Client: The target is a glutaredoxin domain-containing protein from Betaproteobacteria.

Target sequence: MARVIMLLMIAGALQFAWKHYGTSRSNTEYSSTKMSQLASAVKPGEVTMYSTTECFYCVEAKSWLNQNGFAFTECNMTIDPRCQQEFNAYGAIGTPFLIVRGHQMKEGFSTDEFLQALSS

Starting minibinder: QRRVLELPENASDEARRWFRRALNKIIRERGLPPDGDYDYEELEDIARELSRRYGIRVRIEEYDD

The two are predicted to dock like this:
Amino acid sequence: MARVIMLLMIAGALQFAWKHYGTSRSNTEYSSTKMSQLASAVKPGEVTMYSTTECFYCVEAKSWLNQNGFAFTECNMTIDPRCQQEFNAYGAIGTPFLIVRGHQMKEGFSTDEFLQALSS
Amino acid sequence: QRRVLELPENASDEARRWFRRALNKIIRERGLPPDGDYDYEELEDIARELSRRYGIRVRIEEYDD
Repeated sequence: MARVIMLLMIAGALQFAWKHYGTSRSNTEYSSTKMSQLASAVKPGEVTMYSTTECFYCVEAKSWLNQNGFAFTECNMTIDPRCQQEFNAYGAIGTPFLIVRGHQMKEGFSTDEFLQALSS
Repeated sequence: QRRVLELPENASDEARRWFRRALNKIIRERGLPPDGDYDYEELEDIARELSRRYGIRVRIEEYDD
């Protein structure tokens, strides 16, 4: 009796933990040394951000990238119609939209997704 | 059923003020009535423009009248 109940509770707890933490836990923690190594390895053209002048969350994404030394090219769609054409051609729906070594971050900026794209 | 655009539950007061201004601006640009019941296609278009222009992510919620 107790062994079966314990196994069911463990399985249920893992399932609930995955559901509740998976949606809220998109960040990956990296050491300052690892962050510096990733940032120094970024080559010209490897990171592009499509943005607009009025983009509320683009400011936050740029702040994080700058704080950690990650180079990137900004393609502002408000200023440059070619950026809008490229954004549409990717099928992107919102800003900021990043391309990191070919990986398209279509669901908005996530530090976890960004770092994972640089590490693979 | 009534359909509205909603911010995520944890949105800050600042983000909510931006959302209200941005939403009203888009509604006026499209010539829509300010207190109108917009159909689903119109709400999807507005949501896409909010995301594209301002980076504001919203969802369509349905409520009982």

Consultant: All structures and binding effects discussed here are computed predictions rather than measurements.

Client: What happens with R to H at binder position 53 and R to D at position 57?

Consultant: Predicted binding is weaker. In the starting binder, the R53 backbone hydrogen-bonds to target T52, while R57 has no stable partner. The variant cannot be placed reliably on the target, so its contacts offer no explanation.

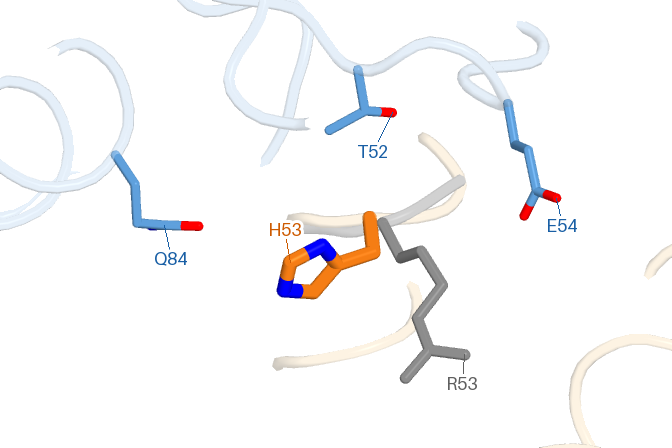
R to H at position 53, overlaid on the parent pose near target T52, E54 and Q84, with the old side chain gray, the new one orange and target residues blue. Only one of the repeated predictions is pictured each time, with dashes for its possible hydrogen bonds; the description keeps to bonds found in a majority of the models.

Client: How about R to T at position 53 with Y to N at position 54?

Consultant: This design is inferior by the score. Binder Y54, in the second helix, rests against target E54 and shares a backbone hydrogen bond with target F56. Two smaller side chains may cover this patch poorly, though no dependable pose supports that inference.

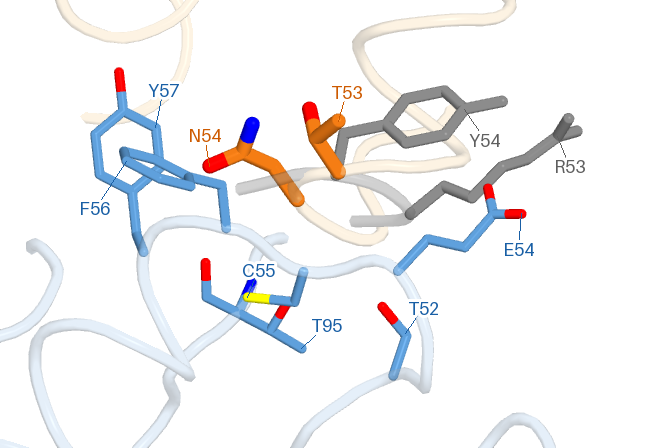
R to T at position 53 and Y to N at position 54, near target T52, E54 and F56.

Client: And S to M at position 51 with Y to F at position 54?

Consultant: Computed binding goes down. Binder S51 pairs backbone to backbone with target T95, where methionine could be too bulky, and phenylalanine lacks the tyrosine hydroxyl. The new pose is uncertain, and either substitution could be responsible.

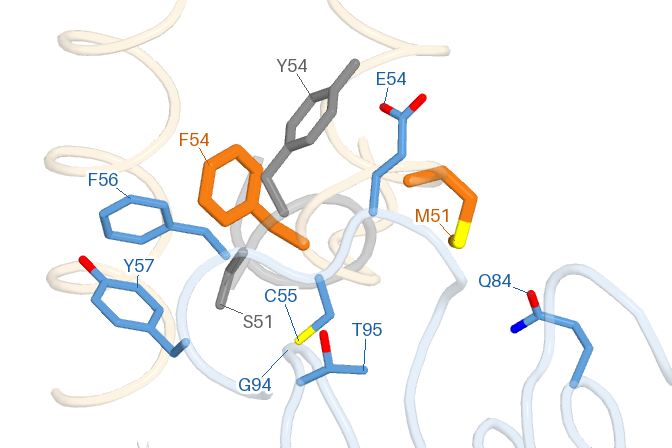
S to M at position 51 and Y to F at position 54, near target E54, F56 and T95.

Client: What of W to R at position 18 and S to R at position 51?

Consultant: The pair is computed to be unfavorable. Binder W18, in the first helix, lies against target F56. Long, charged side chains may fit badly there or beside target T95, but no trustworthy pose emerges.

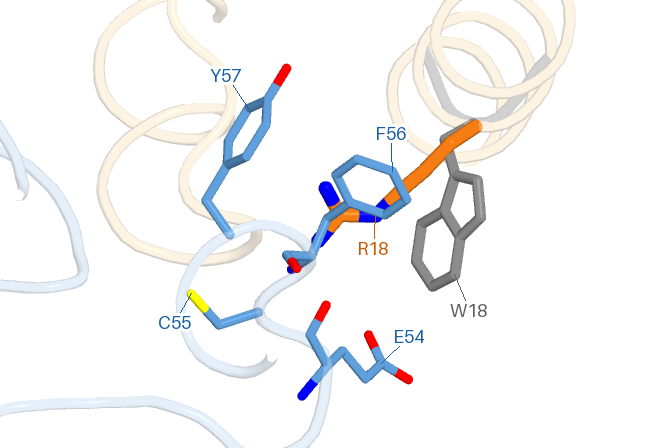
W to R at position 18, overlaid on the parent pose near target E54 and F56.

Client: Suppose we take W to N at position 18 and S to L at position 51?

Consultant: Predicted binding is weaker. Polar asparagine is plausibly a poor partner for the target's F56 ring, and leucine may crowd the approach to target T95. The variant's placement is unresolved, so both ideas are tentative.

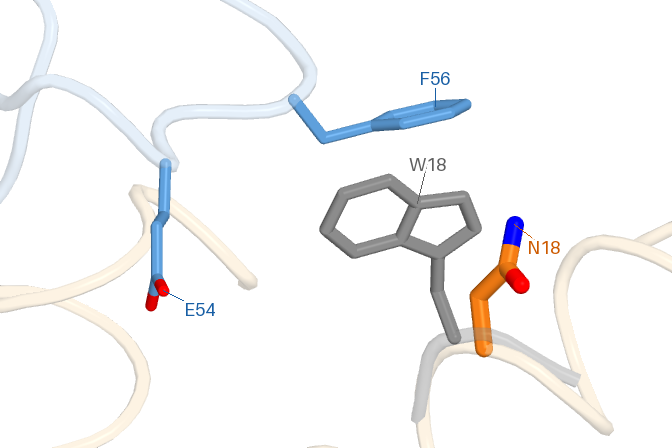
W to N at position 18, overlaid on the parent pose beside target E54 and F56.

Client: What about K to R at position 25 with R to M at position 52?

Consultant: This design is far superior by the score and becomes the parent sequence. Binder K25 only grazes target E54, whereas R25 forms a salt bridge with it. Binder M52 keeps the packing against target F87 and the backbone hydrogen bond to T95, but loses arginine's bond to Q84.

The binder also repositions: its R53 gains packing and a salt bridge with target E54, and its S51 hydrogen-bonds to the target's I93 backbone. Better charge pairing probably contributes, although neither substitution is tested alone.

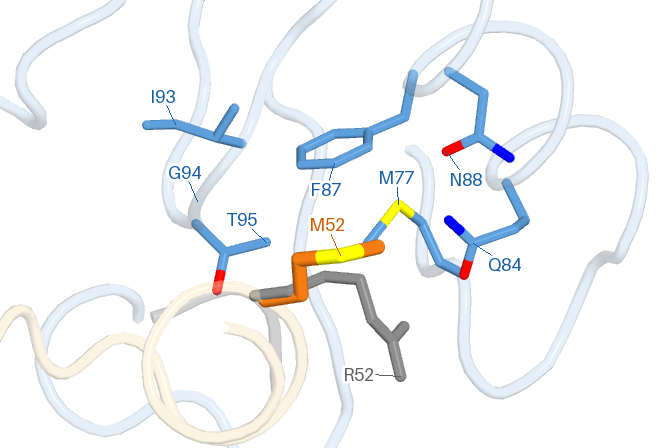
R to M at position 52, near target Q84, F87 and T95.

Client: How do E to F at position 14 and W to V at position 18 fare?

Consultant: Computed binding goes down sharply. Binder F14 touches target F56 as E14 does, but V18 loses tryptophan's contacts with target E54 and F56. A new hydrogen bond from binder R57 to the target's T95 backbone evidently cannot compensate. Either the lost packing or the replaced glutamate could matter.

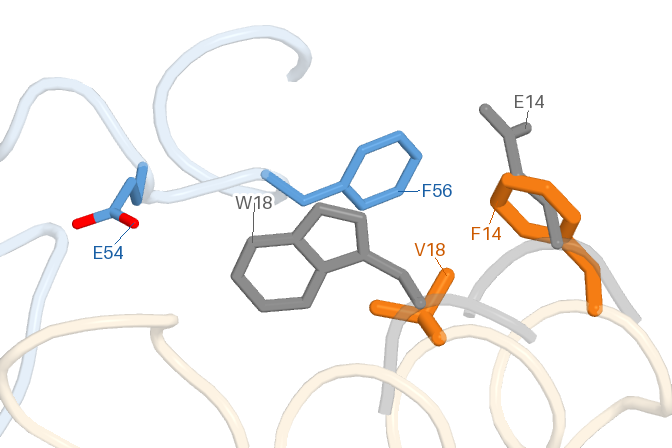
E to F at position 14 and W to V at position 18, beside target E54 and F56.

Client: And S to H at position 51 with R to L at position 57?

Consultant: That is inferior by the score. Binder H51 keeps the backbone pairing with target T95 and leans on I93 and G94, but loses serine's hydrogen bond to I93. In the binder's loop, L57 gives up arginine's contacts with target G94 and E107 and its bond to the K106 backbone. The added packing seems a poor trade for these polar interactions.

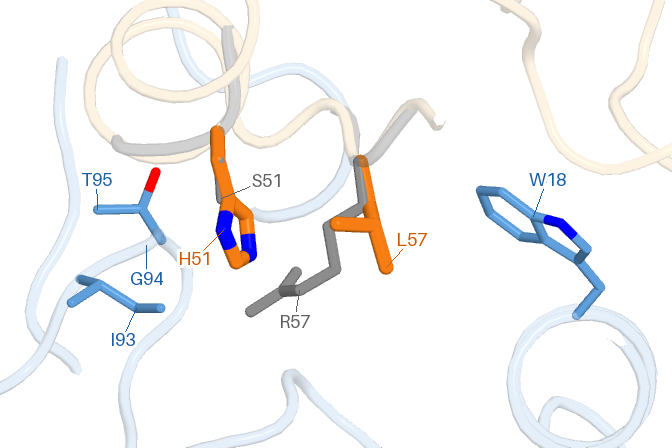
S to H at position 51 and R to L at position 57, with the parent overlaid on the new pose near target I93, G94 and T95.

Client: What comes of A to L at position 15 and Y to E at position 54?

Consultant: Predicted binding is much weaker. Binder L15 meets target F56 just as alanine does. The new glutamate preserves tyrosine's contacts, and binder G55 gains a backbone hydrogen bond to target T95, but a negative charge now sits beside the target's own E54. Repulsion is the likely cost.

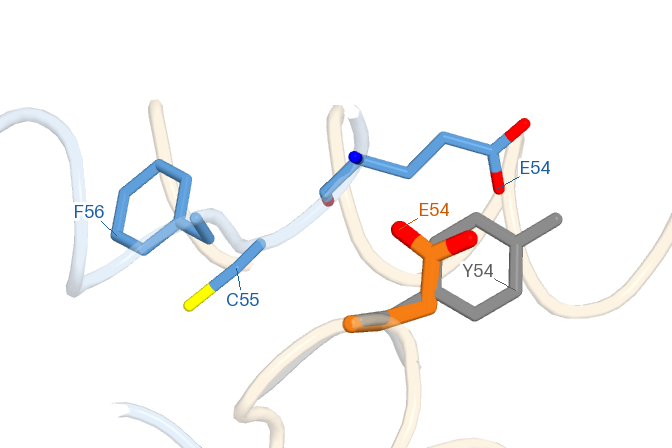
Y to E at position 54, with the parent overlaid on the new pose near target E54, C55 and F56.

Client: How about W to D at position 18 and R to N at position 57?

Consultant: Together they are computed to be strongly unfavorable. Aspartate would bring negative charge to where tryptophan touches target E54 and F56, while asparagine may not reach target K106 and E107. With no reliable pose, this remains conjecture.

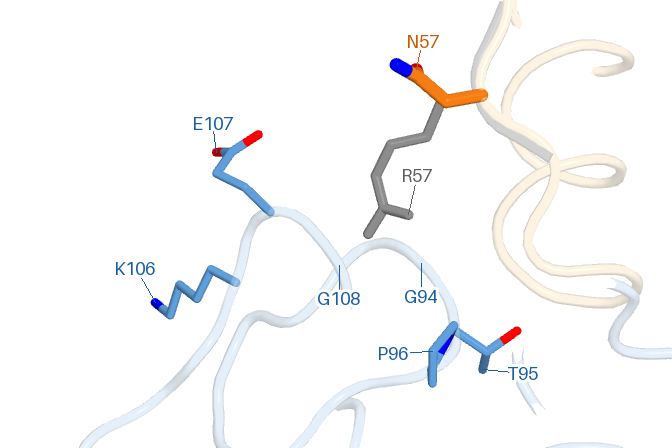
R to N at position 57, overlaid on the parent pose near target G94, K106 and E107.

Client: And Y to N at position 54 with R to V at position 57?

Consultant: The design is far inferior by the score. It removes both the ring lying against target E54 and the long side chain reaching target K106 and E107. Both losses could matter, but the variant's position is too uncertain to tell.

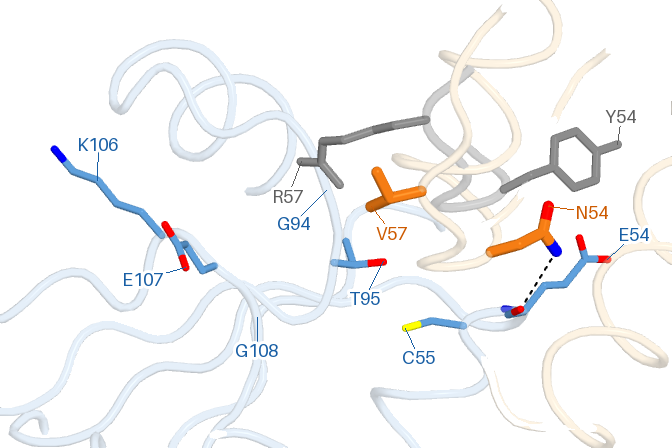
Y to N at position 54 and R to V at position 57, near target E54, K106 and E107.

Client: What about M to Y at position 52 and R to S at position 57?

Consultant: Computed binding goes down a long way. A rigid tyrosine may fit against target F87 less easily than flexible methionine, and serine is probably too short for arginine's loop contacts. The prediction settles on no convincing arrangement.

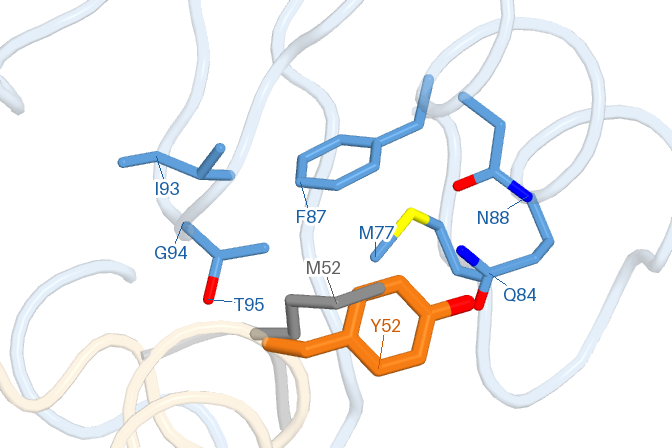
M to Y at position 52, overlaid on the parent pose near target Q84, F87 and T95.

Client: Suppose we combine A to L at position 15 with M to R at position 52?

Consultant: Predicted binding is stronger, and both substitutions enter the parent sequence. Restored binder R52 hydrogen-bonds to target Q84 and packs against it, keeping the F87 and T95 contacts. Binder L15 still meets target F56, with a larger nonpolar side chain. Either could help. This suggests that methionine was not needed for the earlier gain, and that glutamate at binder position 54 drove the loss when paired with L15.

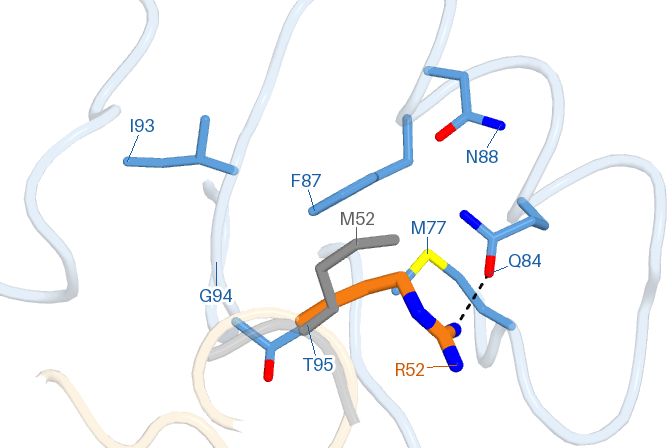
M to R at position 52, near target Q84, F87 and T95.

Client: How do R to T at position 53 and I to L at position 56 fare?

Consultant: They are computed to be highly unfavorable. Binder T53 retains contact with target T52 and E54, but lacks the positive charge and loses a backbone hydrogen bond with C55. Binder L56 loses isoleucine's faint contact with target F56. The binder also moves, separating its E14 from target F56 and breaking its R52 bond to target Q84, so the cost may be spread across the interface.

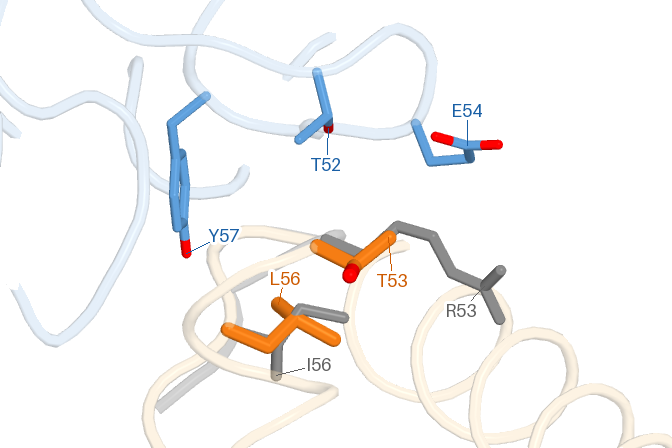
R to T at position 53 and I to L at position 56, with the parent overlaid on the new pose near target T52, E54 and Y57.

Client: What of W to A at position 18 and D to S at position 39?

Consultant: Computed binding goes up, making this the parent sequence. Binder A18 still touches target F56 but no longer E54, and loop position 39 has no lasting target contact with either side chain. The contacts do not explain the gain, though tryptophan is evidently dispensable here.

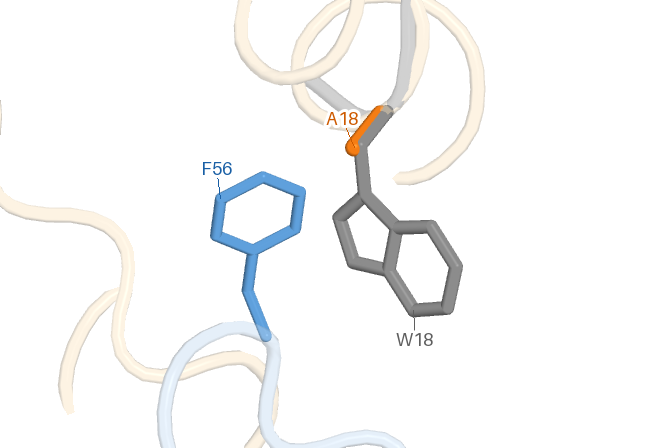
W to A at position 18, with the parent overlaid on the new pose beside target F56.

Client: And E to Q at position 9 with R to Y at position 53?

Consultant: Predicted binding is far weaker. Neither residue at binder loop position 9 steadily engages the target. Binder Y53 keeps the backbone bond to target T52, packs against it and hydrogen-bonds to Q84, but forfeits the packing and salt bridge with E54. Binder R52 meanwhile exchanges its bonds with target Q84 and I93 for one with N88. The lost charge pair and this rearrangement are the likely causes.

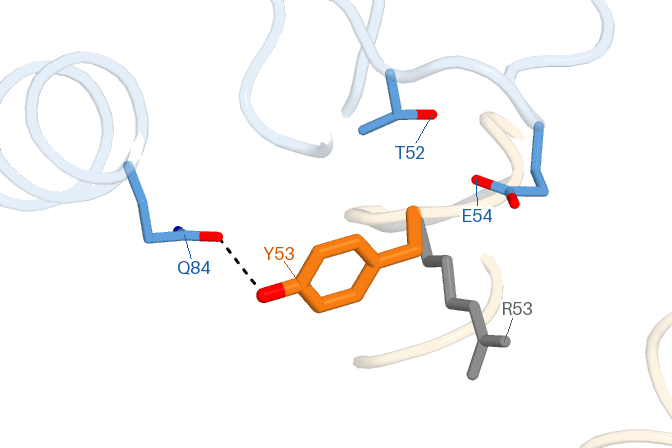
R to Y at position 53, near target T52, E54 and Q84.

Client: Which design is best overall?

Consultant: The one carrying A to L at position 15, W to A at position 18, K to R at position 25 and D to S at position 39. It is far superior to the start by the score, and its interface is confidently predicted.

Final sequence: QRRVLELPENASDELRRAFRRALNRIIRERGLPPDGDYSYEELEDIARELSRRYGIRVRIEEYDD

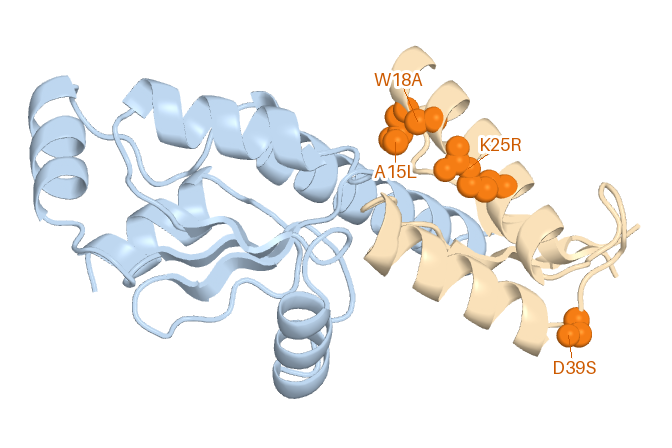
The final complex, with the target pale blue, the binder pale orange and side chains that differ from the start as orange spheres.

Client: What does this target want from a binder?

Consultant: The predictions favor positive charge around target E54, supplied by arginines at binder positions 25 and 53, although only R53 shows a steady contact in the final model. Binder positions 51 to 55 carry the backbone hydrogen bonds. Within that stretch, the preferred side chains are a small serine at 51 bonding to target I93, arginine at 52 spanning target Q84 and F87, and tyrosine at 54 against target E54. On the first helix, binder E14, L15 and A18 cover target F56, with no need for a large ring at 18.

Because the substitutions come in pairs, individual preferences are inferences. With that caution, the predictions favor keeping binder R57, and avoiding acidic residues near target E54, bulky side chains at binder position 51, polar or charged ones at 18, and replacement of binder R53.